Researcher: How does a binder grip a helical surface where small hydrophobic patches lie among acidic side chains that are costly to bury? That is the problem at this site on the mycothiol-dependent maleylpyruvate isomerase metal-binding domain-containing protein from an Actinomycetes bacterium.

The target is: MEAGPRAWIAALRNSHERLAALVAQMSPAQLTNPSYASEWTTAQVLSHLGSGAELAEFSIAAALVPSGTVDREAFPAVWESWNARSPEQRAADCLTTNEARLDRLEQLSDAELAKCGWISSAPSSTRADC

The starting nanobody, numbered sequentially rather than by an antibody scheme, is: QVQLQESGGGLVQAGGSLRLSCAASGRTFSIYSMGWFRQAPGKEREFVATIRSNRGRTYYTDSVKGRFTISRDNAKNTVYLQMNSLKPDDTAVYYCAANDNSNTIAVFESLYDYWGQGTQVTVSS

In silico complex, binder last:
């Protein structure tokens, strides 16, 4: 049996709380260290996660209106904004943006969530992944 | 601008409790994210807890989770730190701080624009 959308949102909340605990223990120097066995620093990983959470708002917004589409032309401005941030700001903003995404998902009605989760099977230039 | 003043520090036996208060003066307290930091002798100042202006969500460093509670009262322009089950390792000067330009989860001291002068907490064994 697959978990329903509320179970997925709860799992995302749990992951967010673990991430927040890890980030809260990091020194500024640790943010510039290589992440686990990768070429990316920890701050770059956090910037990637945070910008992804910010971009997910476009998908949620599109799913909640009829014929909504994702404006991908806005994406480069988001990436430029995140790339300009200091390591500490990337880490803090990652937590902030991810929490905002979770708050949004937790406040959606069951009907609204059904629009997000079930649009992904349609042929479309947009995917409303919640 | 905001000015911050901590109070409520003191000497307490291990296992005891203290409640710190941070009174804010100035405009628009309700828009600030507030934090508590502490500095033990010979150590760098470290993050303890933060409370966002929006929805009042809270974040804690691992060593205080389950023992400390940050809260805010926007009507009184005050943020609190309830410290329970105190340990000698909690001995430090405790600082209140405010972040005025974002509703961010500010877990690093460099993200805070305004600081109180600190209040001493000493936990005897």
């Amino acid at each position: 049996m697959e978990a329903g959308p509320r179970a997925w949102i709860a799992a995302l909340r749990n992951s967010h709380e673990r991430l927040a605990a890890l980030v809260a223990q990091m020194s500024p120097a640790q943010l510039t260290n290589p992440s686990y066995a990768s070429e990316w620093t920890t701050a770059q990983v956090l910037s990637h996660l945070g910008s992804g959470a910010e971009l997910a708002e476009f998908s949620i917004a599109a799913a909640l209106v009829p014929s909504g589409t994702v404006d991908r032309e806005a994406f480069p401005a988001v990436w430029e904004s995140w790339n300009a941030r200091s390591p500490e700001q990337r880490a803090a903003d990652c937590l902030t943006t991810n929490e905002a995404r979770l708050d949004r998902l937790e406040q959606l009605s069951d009907a609204e969530l059904a629009k997000c989760g079930w649009i992904s099977s349609a042929p479309s230039s947009t995917r409303a992944d919640c | 601008q905001v000015q911050l003043q901590e109070s409520g520090g003191g000497l307490v036996q291990a296992g005891g409790s203290l409640r710190l208060s941070c009174a804010a003066s100035g405009r628009t307290f309700s828009i600030y994210s507030m934090g508590w930091f502490r500095q033990a002798p010979g150590k760098e100042r470290e993050f303890v807890a933060t409370i966002r202006s929006n929805r009042g969500r809270t974040y804690y460093t691992d060593s205080v989770k389950g023992r400390f509670t940050i809260s805010r009262d926007n009507a009184k322009n005050t943020v609190y730190l309830q410290m329970n089950s105190l340990k000698p390792d909690d001995t430090a000067v405790y600082y209140c701080a405010a972040n005025d330009n974002s509703n961010t989860i500010a877990v690093f001291e460099s993200l805070y624009d305004y600081w109180g002068q600190g209040t001493q907490v000493t936990v005897s064994s």

Modeller: Every structure and binding outcome here comes from computation, not measurement. At the start, the binder's CDR2 arginines meet the target's acids, while CDR3 supplies much of the hydrophobic contact.

Researcher: What does R52T in CDR2 do?

Modeller: Computed binding goes up, making this the current lead. Arg52 packs against target Glu99 and forms a salt bridge with it, whereas Thr52 has no lasting contact. Binder Tyr59 also stops packing there. These losses don't explain the gain, though less crowding among the CDR2 arginines might.

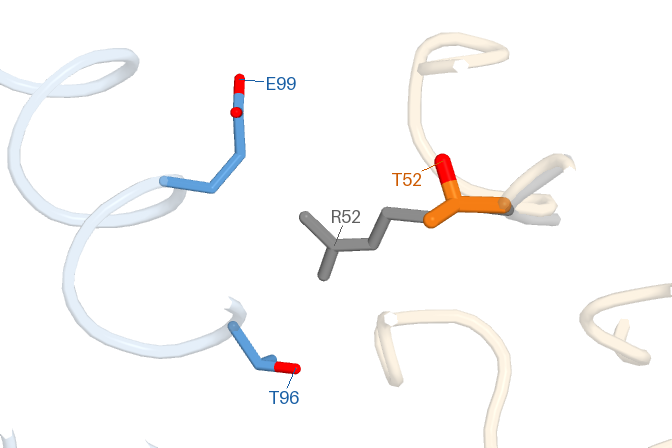
R52T beside target Thr96 and Glu99, with the old side chain gray, the new one orange and target residues blue. These views use one predicted model apiece and draw its polar contacts as dashes; a bond that most other predictions lack is treated as absent in the text.

Researcher: And V107A in CDR3?

Modeller: It is predicted to diminish binding, so Val107 stays. Both side chains touch target Ala24, but with alanine, binder Ile105 stops packing against target Thr96 and binder Ser110 loses its hydrogen bond to target Glu88. Valine's bulk may brace the loop.

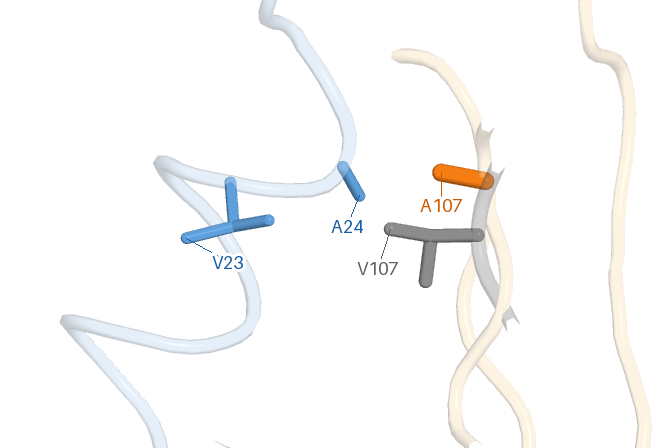
V107A with target Val23 and Ala24.

Researcher: What about its neighbour, with F108V?

Modeller: Computed binding goes down sharply. Phe108 nestles among target Val23, Leu31, Glu88 and Ala91, while the valine variant has no reliable docking arrangement. Valine is probably too short to span that patch.

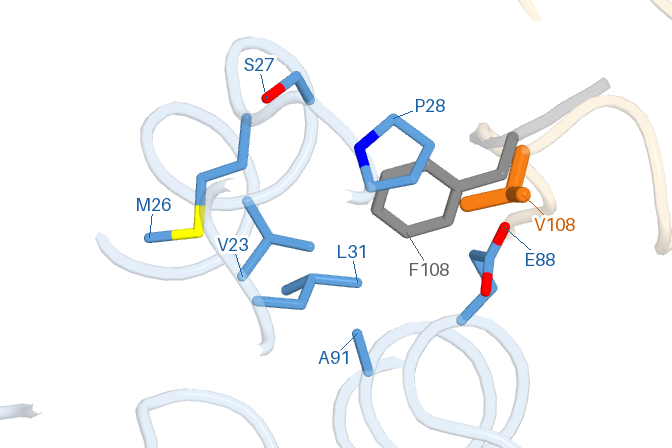
F108V overlaid on the earlier pose, near target Val23, Leu31, Glu88 and Ala91.

Researcher: How does F108L compare with the current lead?

Modeller: This replacement is predicted to diminish binding greatly, and Phe108 remains. The variant cannot be placed with confidence. Leucine is hydrophobic too, which suggests that the patch needs the reach or flat face of a ring.

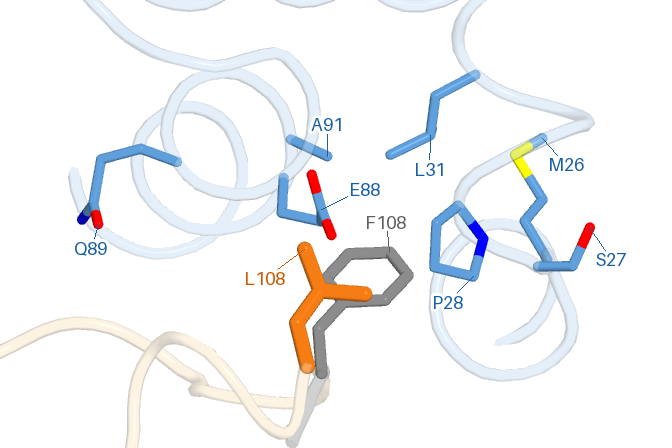
F108L overlaid on the earlier pose, near target Pro28, Leu31 and Glu88.

Researcher: What comes of N103H in CDR3?

Modeller: Computed binding is essentially unchanged, and Asn103 is retained. Asparagine and histidine each only graze target Thr96, so the ring appears to add little.

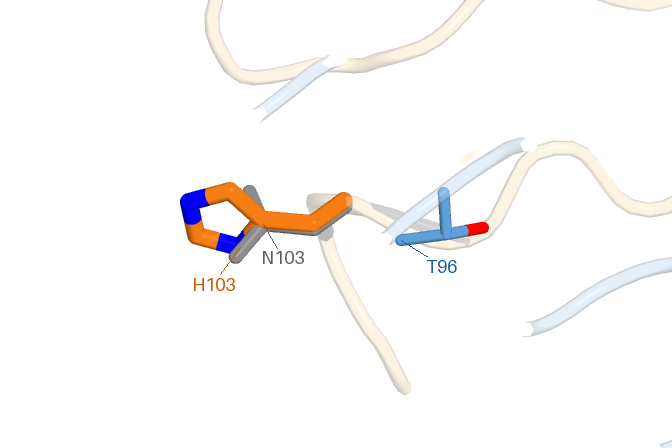
N103H beside target Thr96.

Researcher: Suppose R57Q and Y59V in CDR2 come together with F108S?

Modeller: Computed binding goes down steeply, with no dependable pose. In the current lead, Arg57 pairs with target Glu99, Asp103 and Glu106, Tyr59 hydrogen-bonds to target His16 and Glu99, and Phe108 covers its patch. The round removes a charge and both rings at once, so the blame cannot be assigned.

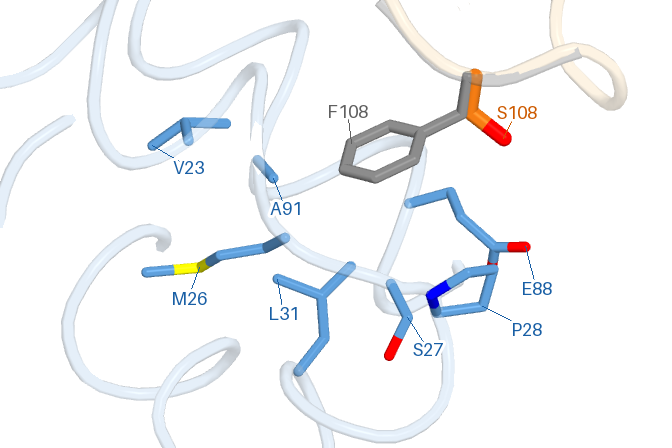
F108S overlaid on the earlier pose, near target Val23, Leu31 and Ala91.

Researcher: And Y59L with the CDR3 replacements D100E and F108Y?

Modeller: Together they are predicted to boost binding, and all enter the current lead. Leu59 gives up tyrosine's hydrogen bonds but touches target Ala24 as well as Ala20, a nonpolar match for their methyl groups. Tyr108 keeps a ring against target Leu31 and Glu88, meets Pro28, and hydrogen-bonds to the backbone of Val23 and Met26, which phenylalanine's side chain cannot do. Binder position 100 has no steady contact either way.

Elsewhere, binder Arg57 trades target Asp103 and Glu106 for Glu17, binder Thr61 gains a hydrogen bond to target Gln25, and binder Ser110 loses its bond to target Glu88. No single replacement can claim the gain.

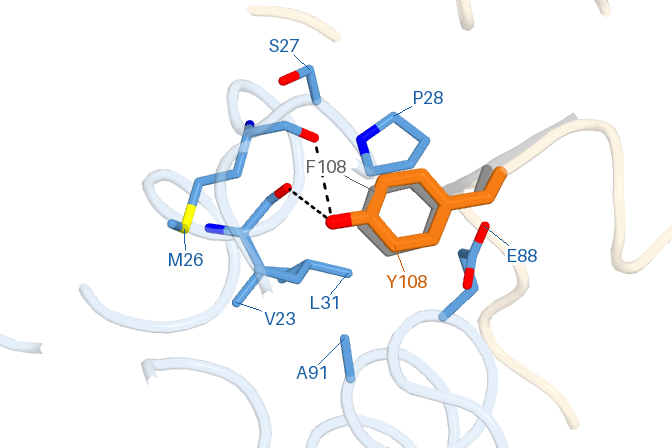
F108Y among target Val23, Met26, Pro28, Leu31 and Glu88.

Researcher: What happens with R57I in CDR2, plus N103Y and L111M in CDR3?

Modeller: Computed binding goes far down, and none is kept. In the current lead, Arg57 pairs with target Glu17 and Glu99, Asn103 rests on target Thr96, and Leu111 lies against target Glu88 and Gln89. The variant has no trustworthy pose. Losing a positive charge beside those acids could matter, but its effect is not isolated.

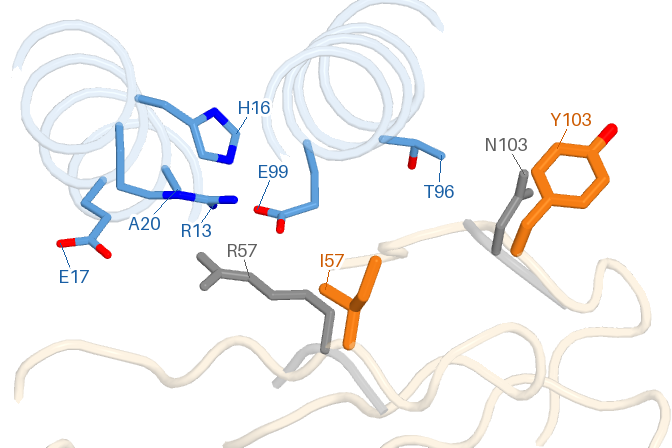
R57I and N103Y with target Arg13, Glu17, Thr96 and Glu99.

Researcher: How about Y108L alone?

Modeller: It is predicted to diminish binding severely, leaving no convincing placement. Leucine has neither tyrosine's ring nor its hydroxyl for the target backbone at Val23 and Met26. This again points to a need for an aromatic side chain.

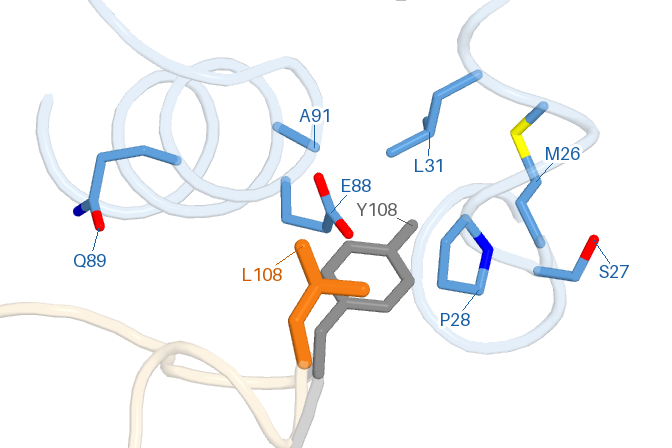
Y108L overlaid on the earlier pose, near target Met26, Pro28, Leu31 and Glu88.

Researcher: What do N103S, I105V and Y108F do together in CDR3?

Modeller: Computed binding goes down a long way, so the current lead stands. Ser103 makes a backbone hydrogen bond with target Thr96 in place of asparagine's packing. Val105 keeps target Leu95 but loses isoleucine's packing against Thr96 and Glu99. Phe108 still fills its patch, without tyrosine's hydrogen bonds. Either loss could contribute.

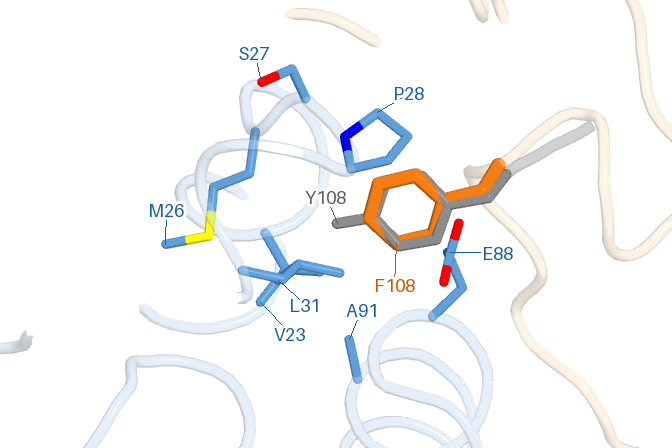
Y108F among target Val23, Met26, Pro28, Leu31 and Glu88.

Researcher: And the swap of isomers, L111I?

Modeller: That is predicted to diminish binding greatly, and Leu111 stays. Its contacts shift from target Glu88 and Gln89 to Gln89 and Ala92, while binder Ile105 stops packing against target Thr96. Branching nearer the backbone may displace the loop, though the contacts hardly explain so large a drop.

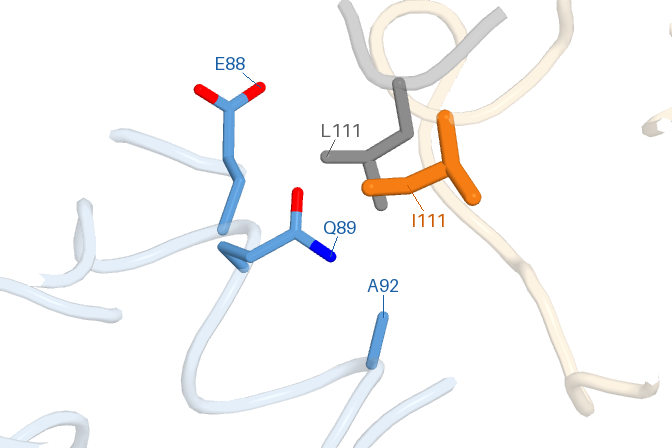
L111I with target Glu88, Gln89 and Ala92.

Researcher: What does I105V do by itself?

Modeller: Computed binding goes down heavily, so Ile105 remains. Valine preserves the contact with target Leu95 and the backbone hydrogen bond to Thr96, but no longer packs against Thr96 or Glu99. Isoleucine's extra carbon seems necessary to reach along this helix. This replacement could account for the earlier drop with N103S and Y108F, whose own effects remain unknown.

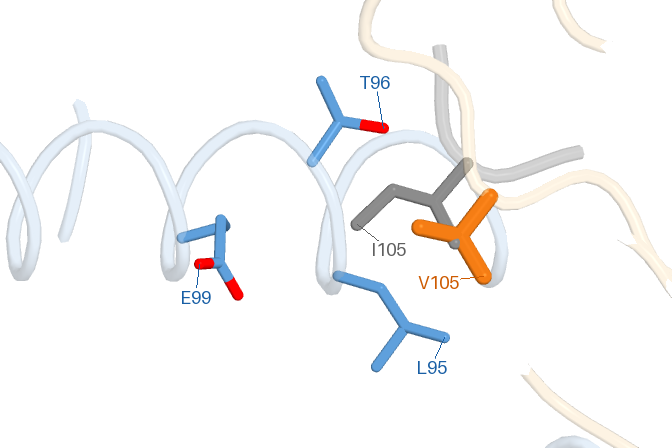
I105V with target Leu95, Thr96 and Glu99.

Researcher: How does the binder fare with N103D?

Modeller: The replacement is predicted to boost binding and joins the current lead. Aspartate only brushes target Thr96, where asparagine packs, so the benefit is probably indirect. Binder Asp62 and Ser102 gain hydrogen bonds to target Gln25 and Gln89, respectively. Binder Arg57 leaves target Glu17 and the similarly charged Arg13, and regains its salt bridge to the target's own Asp103. Binder Arg55 stops packing against that residue but keeps its salt bridge.

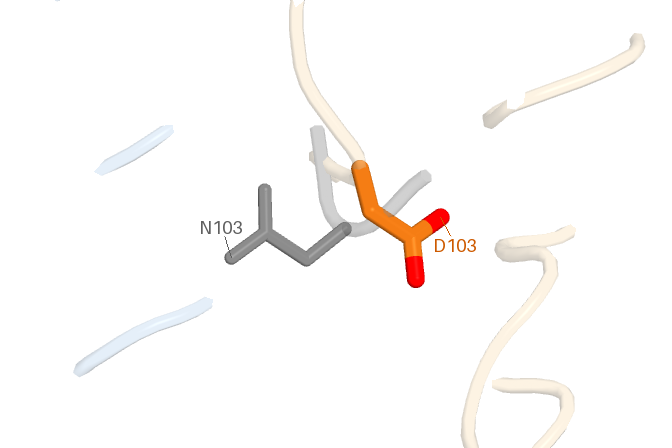
N103D with the old binder overlaid on the new pose and no target residue near enough to draw.

Researcher: What about N54I in CDR2?

Modeller: Computed binding goes down, and Asn54 is kept. Neither residue has a steady target contact. Binder Arg57 gains a salt bridge to target Glu99, while binder Asp62 loses its hydrogen bond to target Gln25. That trade offers no clear explanation, though a polar residue may suit this loop better.

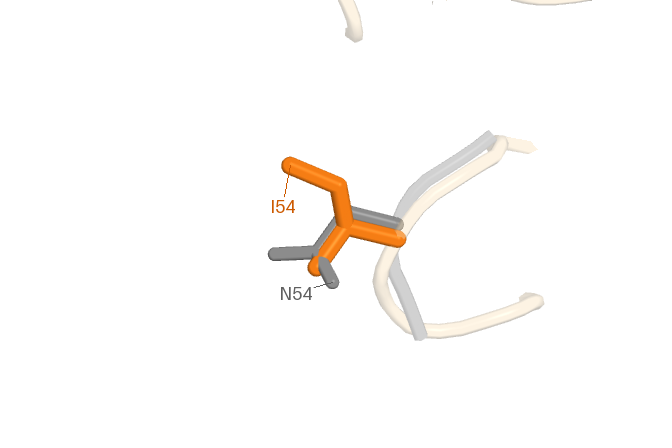
N54I, with no target residue near enough to draw.

Researcher: And N54I combined with its neighbours R55F and G56D?

Modeller: The combination is predicted to diminish binding drastically and gives no credible pose. Of the original residues, only Arg55 holds the target, through Asp103. Phenylalanine cannot form that salt bridge, and aspartate in place of glycine adds negative charge near an acidic surface, but their separate costs are unknown.

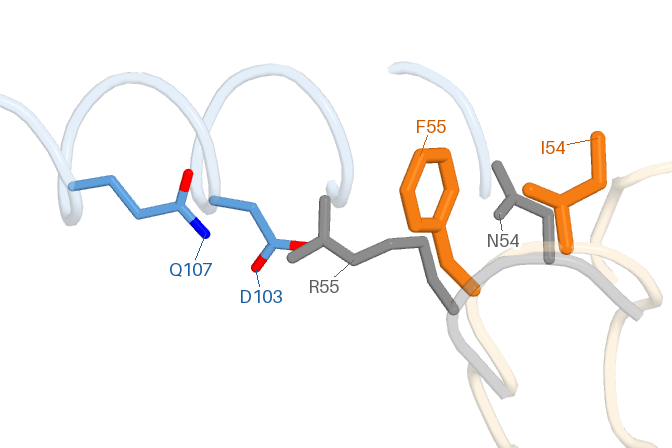
R55F and N54I overlaid on the earlier pose, near target Asp103 and Gln107.

Researcher: What follows from R55S with T104Q and Y108L in CDR3?

Modeller: Computed binding goes down sharply, and the placement becomes uncertain. Binder Thr104 sits against target Ala92 and hydrogen-bonds to Asp93, Thr96 and the helix backbone, a close fit that the longer glutamine may not reproduce. Arg55's charge also disappears. However, Y108L is already very damaging alone in an earlier lead, so this round says little about the other replacements.

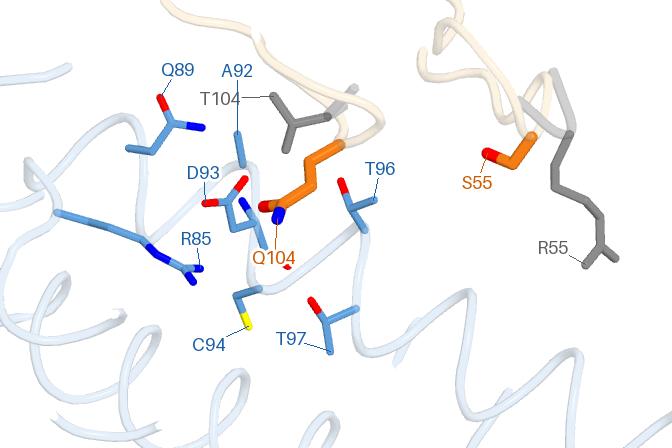
T104Q and R55S overlaid on the earlier pose, with target Ala92, Asp93 and Thr96.

Researcher: Which design comes out best overall?

Modeller: The one carrying R52T, Y59L, D100E, N103D and F108Y. Its computed binding is far above the start's, and its interface is predicted with confidence.

Its sequence is: QVQLQESGGGLVQAGGSLRLSCAASGRTFSIYSMGWFRQAPGKEREFVATITSNRGRTLYTDSVKGRFTISRDNAKNTVYLQMNSLKPDDTAVYYCAANENSDTIAVYESLYDYWGQGTQVTVSS

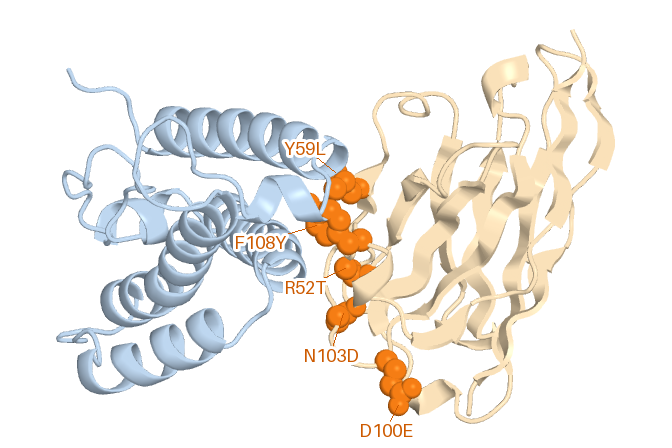
The whole final complex, with the target pale blue, the binder pale orange and side chains that differ from the start as orange spheres.

Researcher: So what does this target want from a binder?

Modeller: The predictions favor a closely fitted CDR3. That means an aromatic ring at binder position 108 against target Leu31 and Glu88, with tyrosine also reaching the target backbone. It also means isoleucine at 105 against target Leu95 and Thr96, leucine at 111 against target Glu88 and Gln89, and valine over alanine at 107. Threonine at 52 and aspartate at 103 are favored despite little direct contact.

The best model also has binder Arg55 and Arg57 facing target Asp103, binder Leu59 covering the target's alanines, and hydrogen bonds from binder Ser102, Thr104 and framework Asp62, although none of these is varied alone. The predictions argue against losing the ring at 108, shortening 105, moving the branch at 111 or placing isoleucine at 54. At this site, hydrophobic side chains appear to need the right shape as well as the right chemistry.